# Mutational analysis of a nanobody interface with a Thermococcus translation factor

The target is a translation factor from Thermococcus sp., possibly a single domain of it.

Target sequence: MGLLRRIFGGKRGGLEPGRPTGQIEVLEQCEGGKNHLRVRVLDGLVYPGYRVSKKGRMPIRRLMMKGREVDFAVEGDIVDVILDGELDAKAGDTLKVYIV

Starting nanobody, numbered sequentially along the chain: QVQLQESGGGLEQPGGSLRLSCATSGVIISGSPIGWYRQAPGKQRELVATFLGRSIIDYADFVEGRFTISRDNAKNTVYLQMNGLRPEDTAVYYCHALVRGRGSPDATDYWGQGTQVTVSS

All structures and binding effects described here come from prediction rather than measurement.

## The CDR2 turn and the CDR3 loop

The first candidate combines G53D and D106Q, and is predicted to be a far weaker binder than the starting design, which serves as the initial reference. In the reference, binder Gly53 of CDR2 grazes target Asp43, Gly44 and Glu75, while binder Asp106 of CDR3 lies near the like-charged target Asp71. The candidate cannot be placed reliably on the target. An aspartate beside two acidic residues plausibly brings crowding and repulsion, although the two mutations are not separated here.

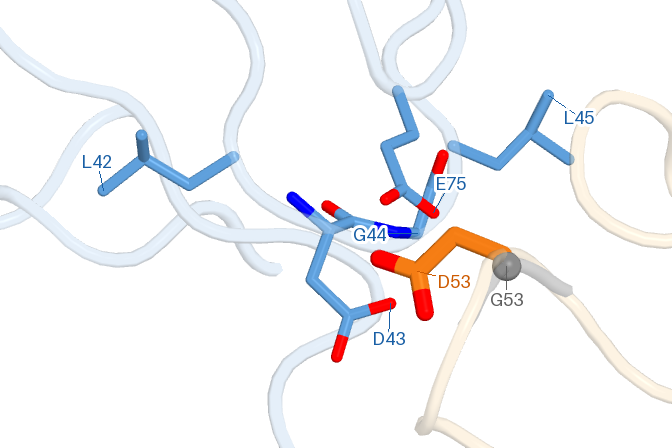
G53D laid onto the reference pose near target Asp43, Gly44 and Glu75, with the old side chain gray, the new one orange and target residues blue. Throughout, dashed lines are the polar contacts of just the one model drawn; the discussion ignores those that don't recur across predictions.

With R54S, predicted binding is enhanced. Binder Arg54 packs against target Glu75, forms a salt bridge with it and hydrogen-bonds to the backbone of target Leu42. Serine exchanges these contacts for a hydrogen bond to Glu75, while its backbone still bonds to target Asp43 and Glu75. A short polar group may satisfy this site without the cost of ordering a long, flexible side chain. This candidate becomes the reference.

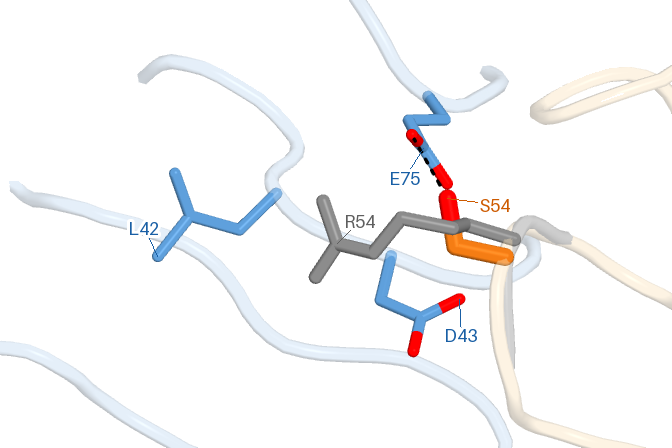
R54S beside target Leu42, Asp43 and Glu75.

The G53N candidate looks, in the model, like a large step backward. The light contacts of binder Gly53 with target Asp43, Gly44 and Glu75 give way to an uncertain binding mode. Since asparagine is neutral, charge cannot be the explanation; the turn probably needs the small size or backbone freedom of glycine.

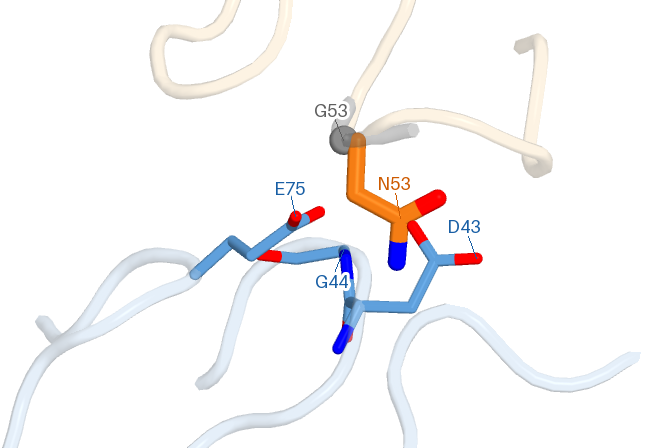
G53N laid onto the reference pose near target Asp43, Gly44 and Glu75.

Against the target, the candidate carrying G103L and P105A in CDR3 is computed to perform better than the reference. Binder Gly103 makes a backbone hydrogen bond to target Lys66, whereas leucine only brushes target Arg68. Binder Pro105 rests on target Arg68 and Val70, whereas alanine has no lasting partner. These diminished contacts do not explain the gain. Both mutations are carried forward.

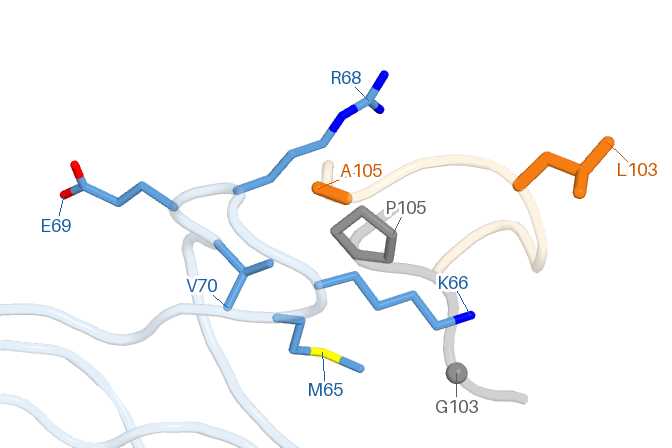
G103L and P105A near target Lys66, Arg68 and Val70.

## The flanks of CDR2 and the base of CDR3

A candidate with S32V, S54R, S55T and D58G is expected to bind less avidly than the reference. Binder position 32, in CDR1, has no persistent contact before or after. Binder Arg54 regains its salt bridge to target Glu75 but loses the backbone bond to it, and Thr55 adds a hydrogen bond to target Asp43. Removing binder Asp58 sacrifices the salt bridges it now makes with target Arg12 and Arg19, while framework Leu47 gains contact with target Leu15. The return of arginine is a plausible cause, but is not isolated.

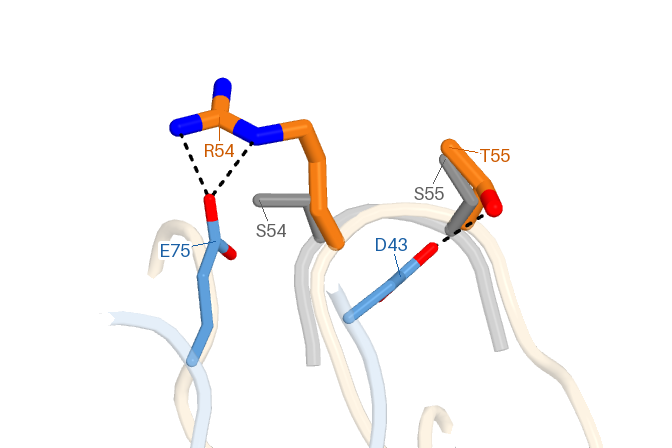
S54R and S55T beside target Asp43 and Glu75.

As a variant of the reference, the combination of S54R, D58E, L98I and D109E is predicted to be a much weaker binder. Binder Arg54 again pairs with target Glu75, but Glu58, despite keeping its charge, loses the salt bridges to target Arg12 and Arg19. In CDR3, Ile98 retains target Phe72 and exchanges Leu45 for Leu4. Binder Glu109 packs against target Leu3, which aspartate only grazes, and framework Tyr37 loses that same leucine. Even chemically conservative mutations can thus accompany a substantial rearrangement of contacts.

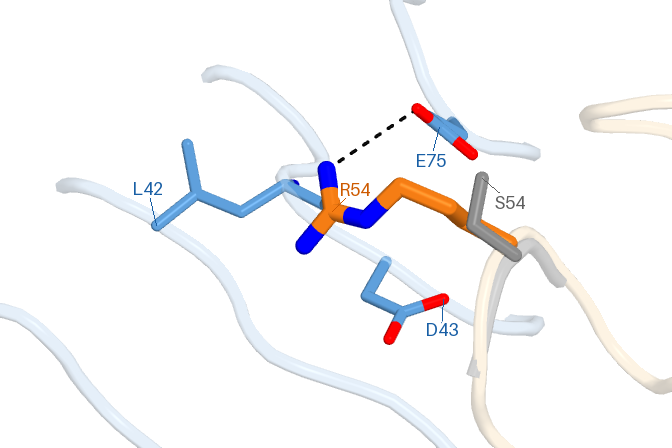
S54R beside target Leu42, Asp43 and Glu75.

With L52W, D58F, A105V and D109L, modelled binding is greatly diminished. Binder Leu52 sits on target Thr21, Gly44 and Leu45, and tryptophan extends to Phe8 and Leu15 as well. Binder Phe58 replaces the salt bridges with packing along target Gly13 to Leu15. In CDR3, Val105 reaches target Arg68 and Val70, and Leu109 meets target Leu3 and Ile7. The nanobody shifts, however, and its Tyr37 leaves target Leu3, suggesting that the added hydrophobic bulk is accommodated at the expense of overall fit.

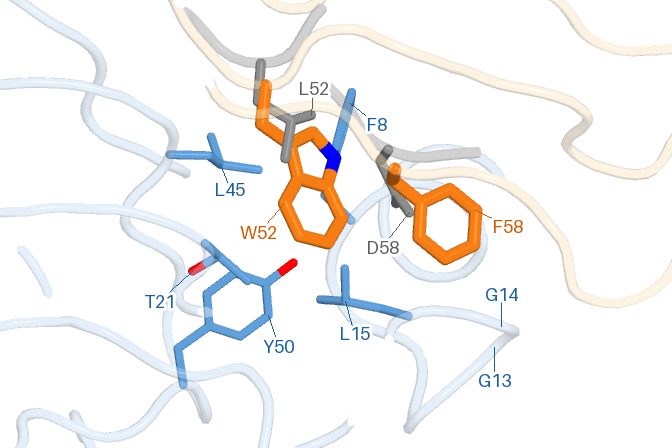
L52W and D58F among target Phe8, Gly13, Gly14, Leu15, Thr21 and Leu45.

The candidate bearing S54R, S55T, A105P and D109E looks like a major setback in the prediction. Binder Arg54 forms its salt bridge to target Glu75, Thr55 adds a bond to target Asp43, Pro105 recovers target Arg68 and Val70, and Glu109 lies against target Leu3 and Leu4. The pose moves, pairing binder Asp106 with target Arg68 and again parting binder Tyr37 from target Leu3. The local gains apparently fail to offset a less favorable arrangement.

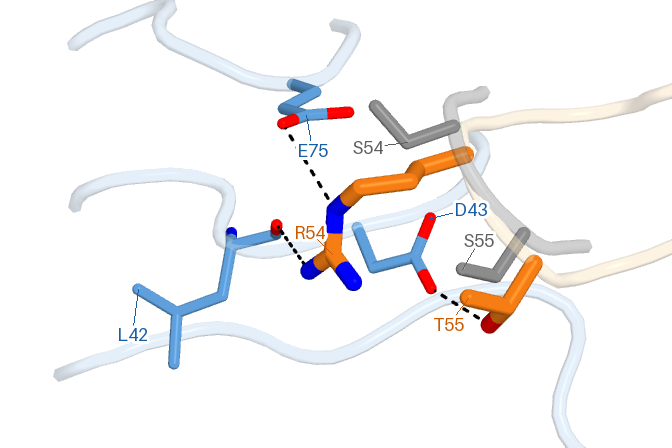
S54R and S55T near target Leu42, Asp43 and Glu75.

## The hydrophobic center and its acidic rim

Against the target, S55T alone is computed to perform on par with the reference. Threonine preserves the backbone hydrogen bond of binder Ser55 to target Asp43 and adds one through its side chain. The extra bond may merely replace one made with water. The reference keeps serine.

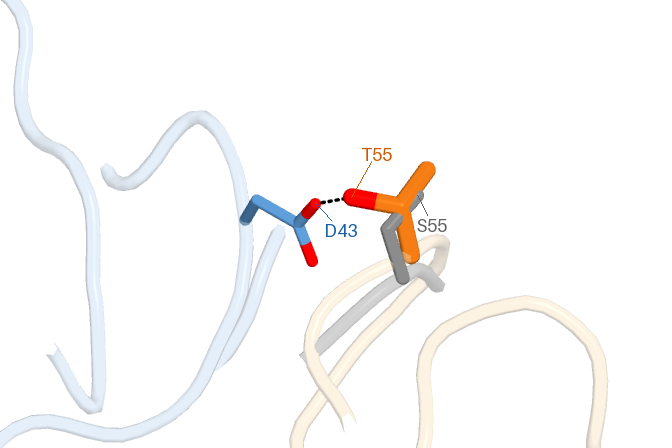
S55T beside target Asp43.

The L52I candidate is expected to bind far less avidly than the reference. Binder Leu52 covers target Thr21, Gly44 and Leu45, but its isomer yields no dependable pose. Isoleucine has similar size and hydrophobicity but branches closer to the backbone, so this site appears to select for shape.

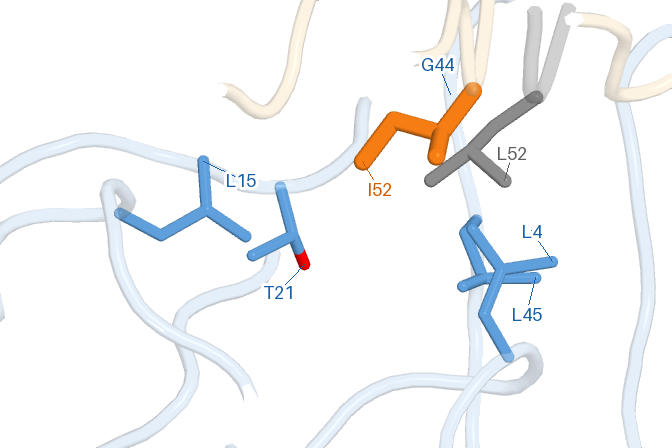
L52I near target Thr21, Gly44 and Leu45.

As a variant of the reference, L98A is predicted to be a far weaker binder. Binder Leu98 reaches from CDR3 to target Leu45 and Phe72, while alanine contacts only target Leu4. Binder Pro33 and Asp109 pick up contacts with target Leu4 and Leu3, respectively, but these seem a poor substitute for covering the hydrophobic patch.

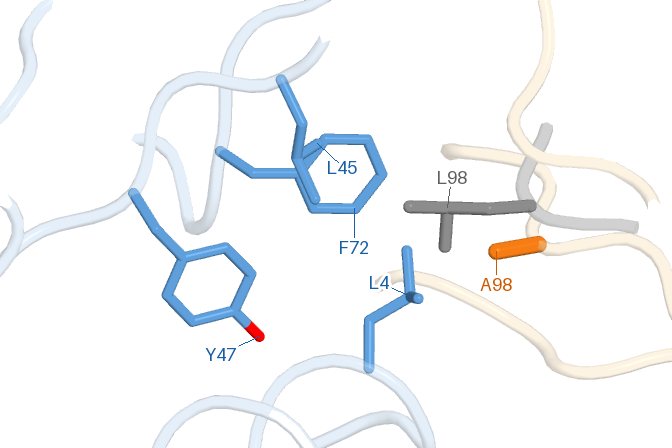
L98A near target Leu4, Leu45 and Phe72.

With L52H, predicted binding is sharply diminished. The packing of binder Leu52 on target Thr21, Gly44 and Leu45 is succeeded by no well-defined complex. A flat, polar imidazole probably matches neither the contour nor the chemistry of this surface.

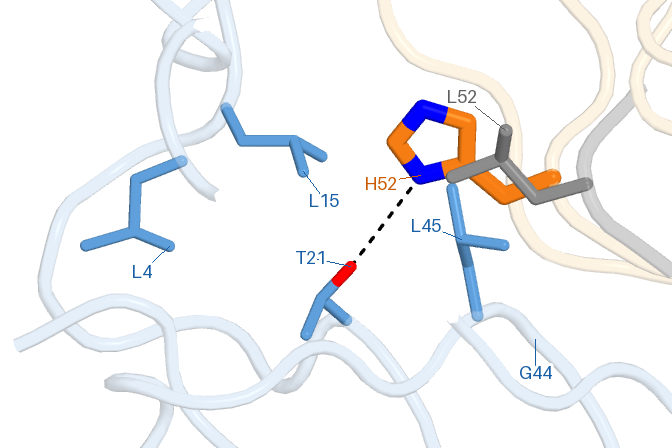
L52H near target Leu15, Thr21, Gly44 and Leu45.

The combination of L52T, S54K, I57W and A107H looks like a large step backward in the model. In the reference, binder Leu52 and Ser54 engage the target closely, Ile57 skims target Arg19, and Ala107 has no stable contact. The candidate has no trustworthy pose for comparison. Losing Leu52 could suffice, given the single mutations there, though the other changes may contribute.

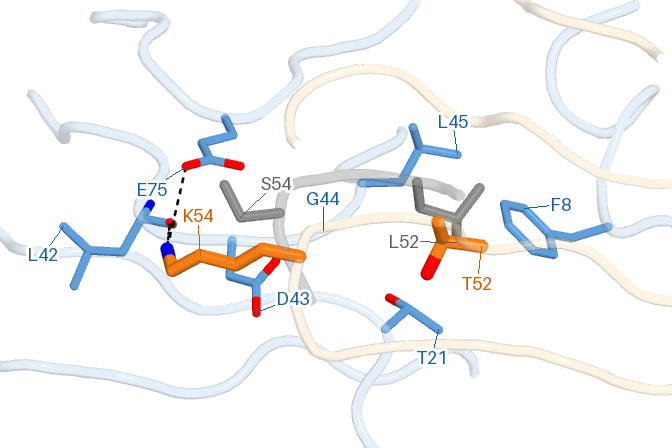
L52T and S54K near target Thr21, Asp43, Leu45 and Glu75.

Against the target, S55G is computed to perform far worse than the reference. Binder Ser55 bonds to target Asp43 through its backbone, which glycine could in principle also do, yet the docking becomes uncertain. Since threonine is tolerated, a likely reading is that glycine leaves the turn too flexible.

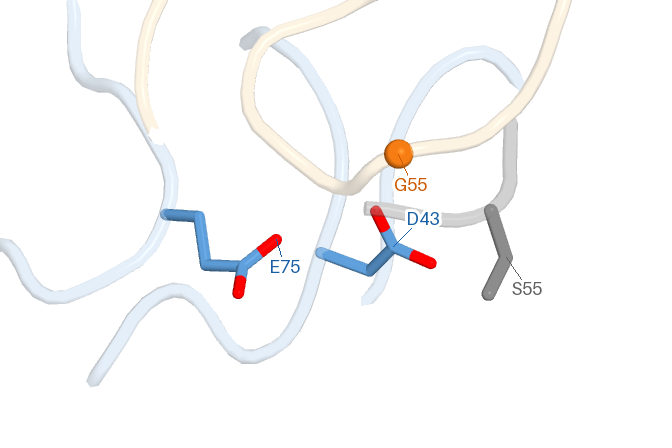
S55G laid onto the reference pose near target Asp43 and Glu75.

The candidate with S54R alone is expected to bind much less avidly than the reference. Binder Arg54 keeps the backbone bonds to target Asp43 and Glu75, and replaces the serine hydrogen bond to Glu75 with packing and a salt bridge. Elsewhere, framework Tyr37 loses target Leu3. Arginine is therefore unfavorable in itself despite its complementary charge, and may account for part of the losses in earlier combinations containing it.

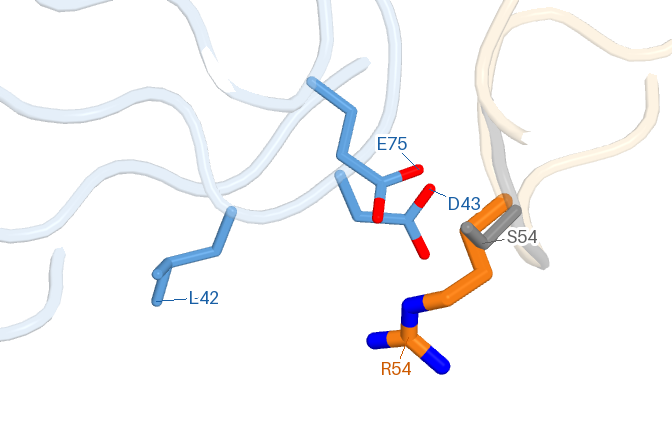
S54R with target Leu42, Asp43 and Glu75.

As a variant of the reference, L52E with A105P is predicted to be a much weaker binder. Binder Ala105 has no regular contact to lose, whereas Leu52 lies on target Thr21, Gly44 and Leu45. No reliable complex emerges for the candidate. Burying a carboxylate on that largely nonpolar surface is the more probable cause, although a role for proline cannot be excluded.

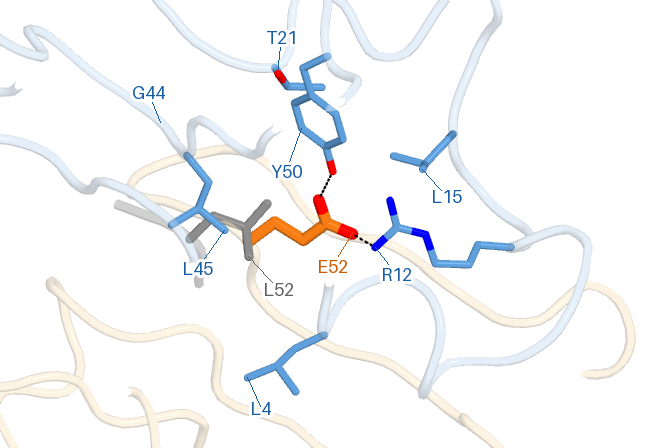
L52E near target Leu15, Thr21, Gly44 and Leu45.

## CDR2 and the target's N-terminal region

With S55T, I57T, D58G and D109E, predicted binding is enhanced. Binder Thr55 adds its bond to target Asp43, and Thr57, like isoleucine, only skims target Arg19. Binder Gly58 gives up the salt bridges to target Arg12 and Arg19, while Glu109 packs against target Leu4 where aspartate merely grazes the N-terminus.

The nanobody also shifts: its Leu47 meets target Leu15, its Arg45 backbone bonds to target Arg6, and its Tyr59 pairs backbone to backbone with target Glu16. Removing the side chain at position 58 may allow a closer approach, since the Leu47 contact also appears in the earlier D58G candidate. That candidate, which also carries Arg54, fares worse, and no single mutation can be credited here. All four enter the reference.

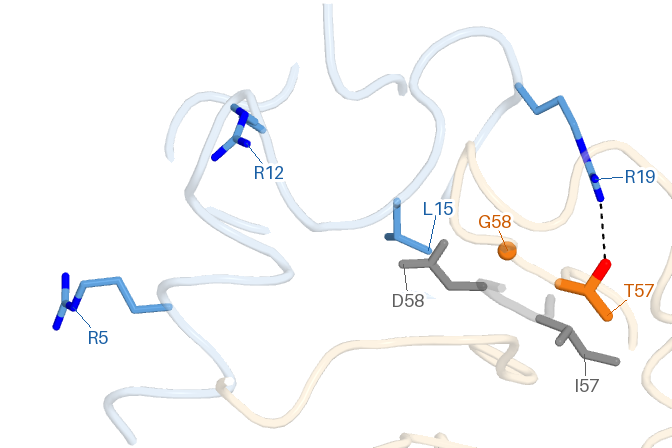
D58G and I57T near target Arg12, Leu15 and Arg19.

The candidate with T50I and T57I looks like a step backward in the prediction. Binder Thr50 lightly touches target Leu15, whereas isoleucine packs against target Phe8; binder Ile57 loses the faint contact with target Arg19. Framework Tyr37 and Arg45 also lose their respective contacts with target Leu3 and Arg6, suggesting that the new packing compromises the fit against the target's helix.

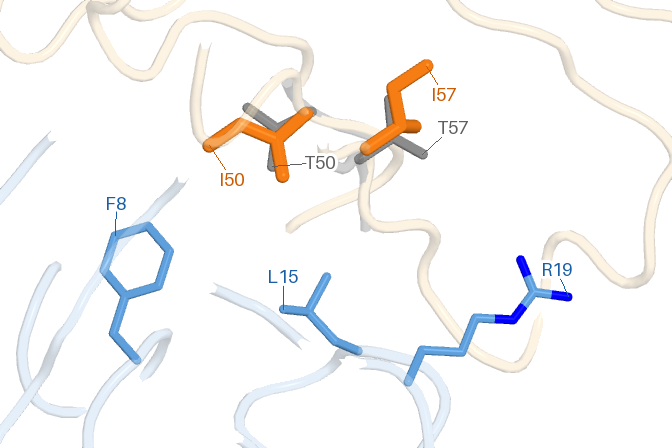
T50I and T57I near target Phe8, Leu15 and Arg19.

Against the target, G53Q with L103H is computed to perform far worse than the reference. Binder Leu103 has no sustained contact, while Gly53 lies just against target Asp43, Gly44 and Glu75. As with aspartate and asparagine at position 53, the pose becomes indeterminate, which points to the loss of glycine without proving it responsible.

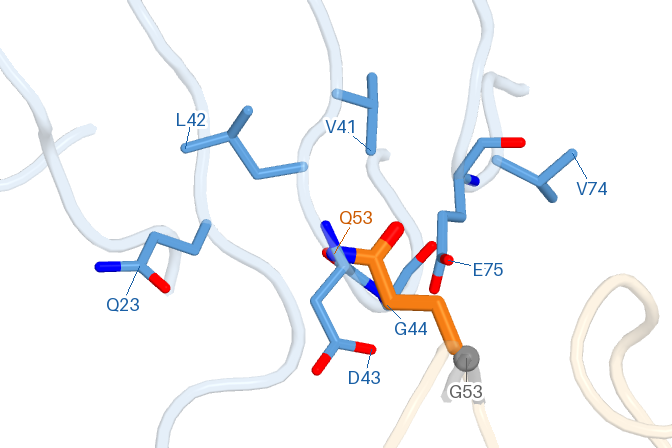
G53Q laid onto the reference pose near target Asp43, Gly44 and Glu75.

## The interface as a whole

The best design carries R54S, S55T, I57T, D58G, G103L, P105A and D109E. It is predicted to bind far better than the starting nanobody, and its interface is modelled with confidence.

Final sequence: QVQLQESGGGLEQPGGSLRLSCATSGVIISGSPIGWYRQAPGKQRELVATFLGSTITGYADFVEGRFTISRDNAKNTVYLQMNGLRPEDTAVYYCHALVRGRLSADATEYWGQGTQVTVSS

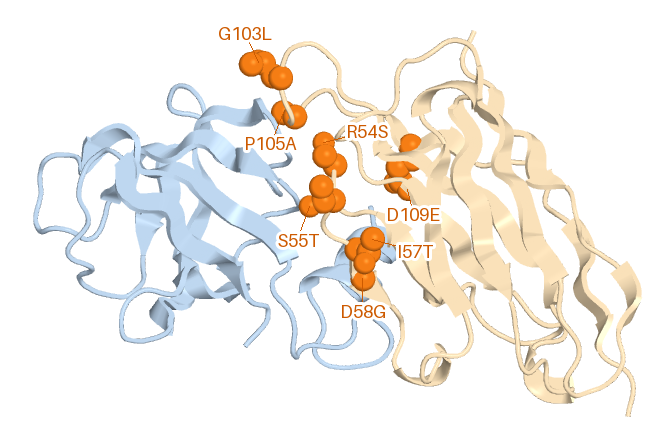
The final complex, with the target pale blue, the binder pale orange and side chains that differ from the start as orange spheres.

The predictions favor a binder built around a compact CDR2. Its position 52 calls for leucine, which in the final complex contacts target Phe8, Leu15, Thr21, Gly44 and Leu45, with binder Ile56 packing alongside. The turn facing target Asp43 and Glu75 does best with glycine at 53, serine at 54, and serine or threonine at 55. In CDR3, Leu98 supplies hydrophobic reach to target Phe72, and Arg100, never varied, pairs with target Asp77.

Along the target's N-terminal region, binder Tyr37, Arg45, Leu47, Tyr59, Glu109 and Trp111 extend the interface, with Thr57, Gly58 and Glu109 supported only as part of a combination. The predictions disfavor the side chains tried at position 53, arginine at 54, glycine at 55, alanine at 98, and every tested replacement of Leu52. They also caution against added bulk or salt bridges that come with the loss of binder Tyr37's contact with target Leu3.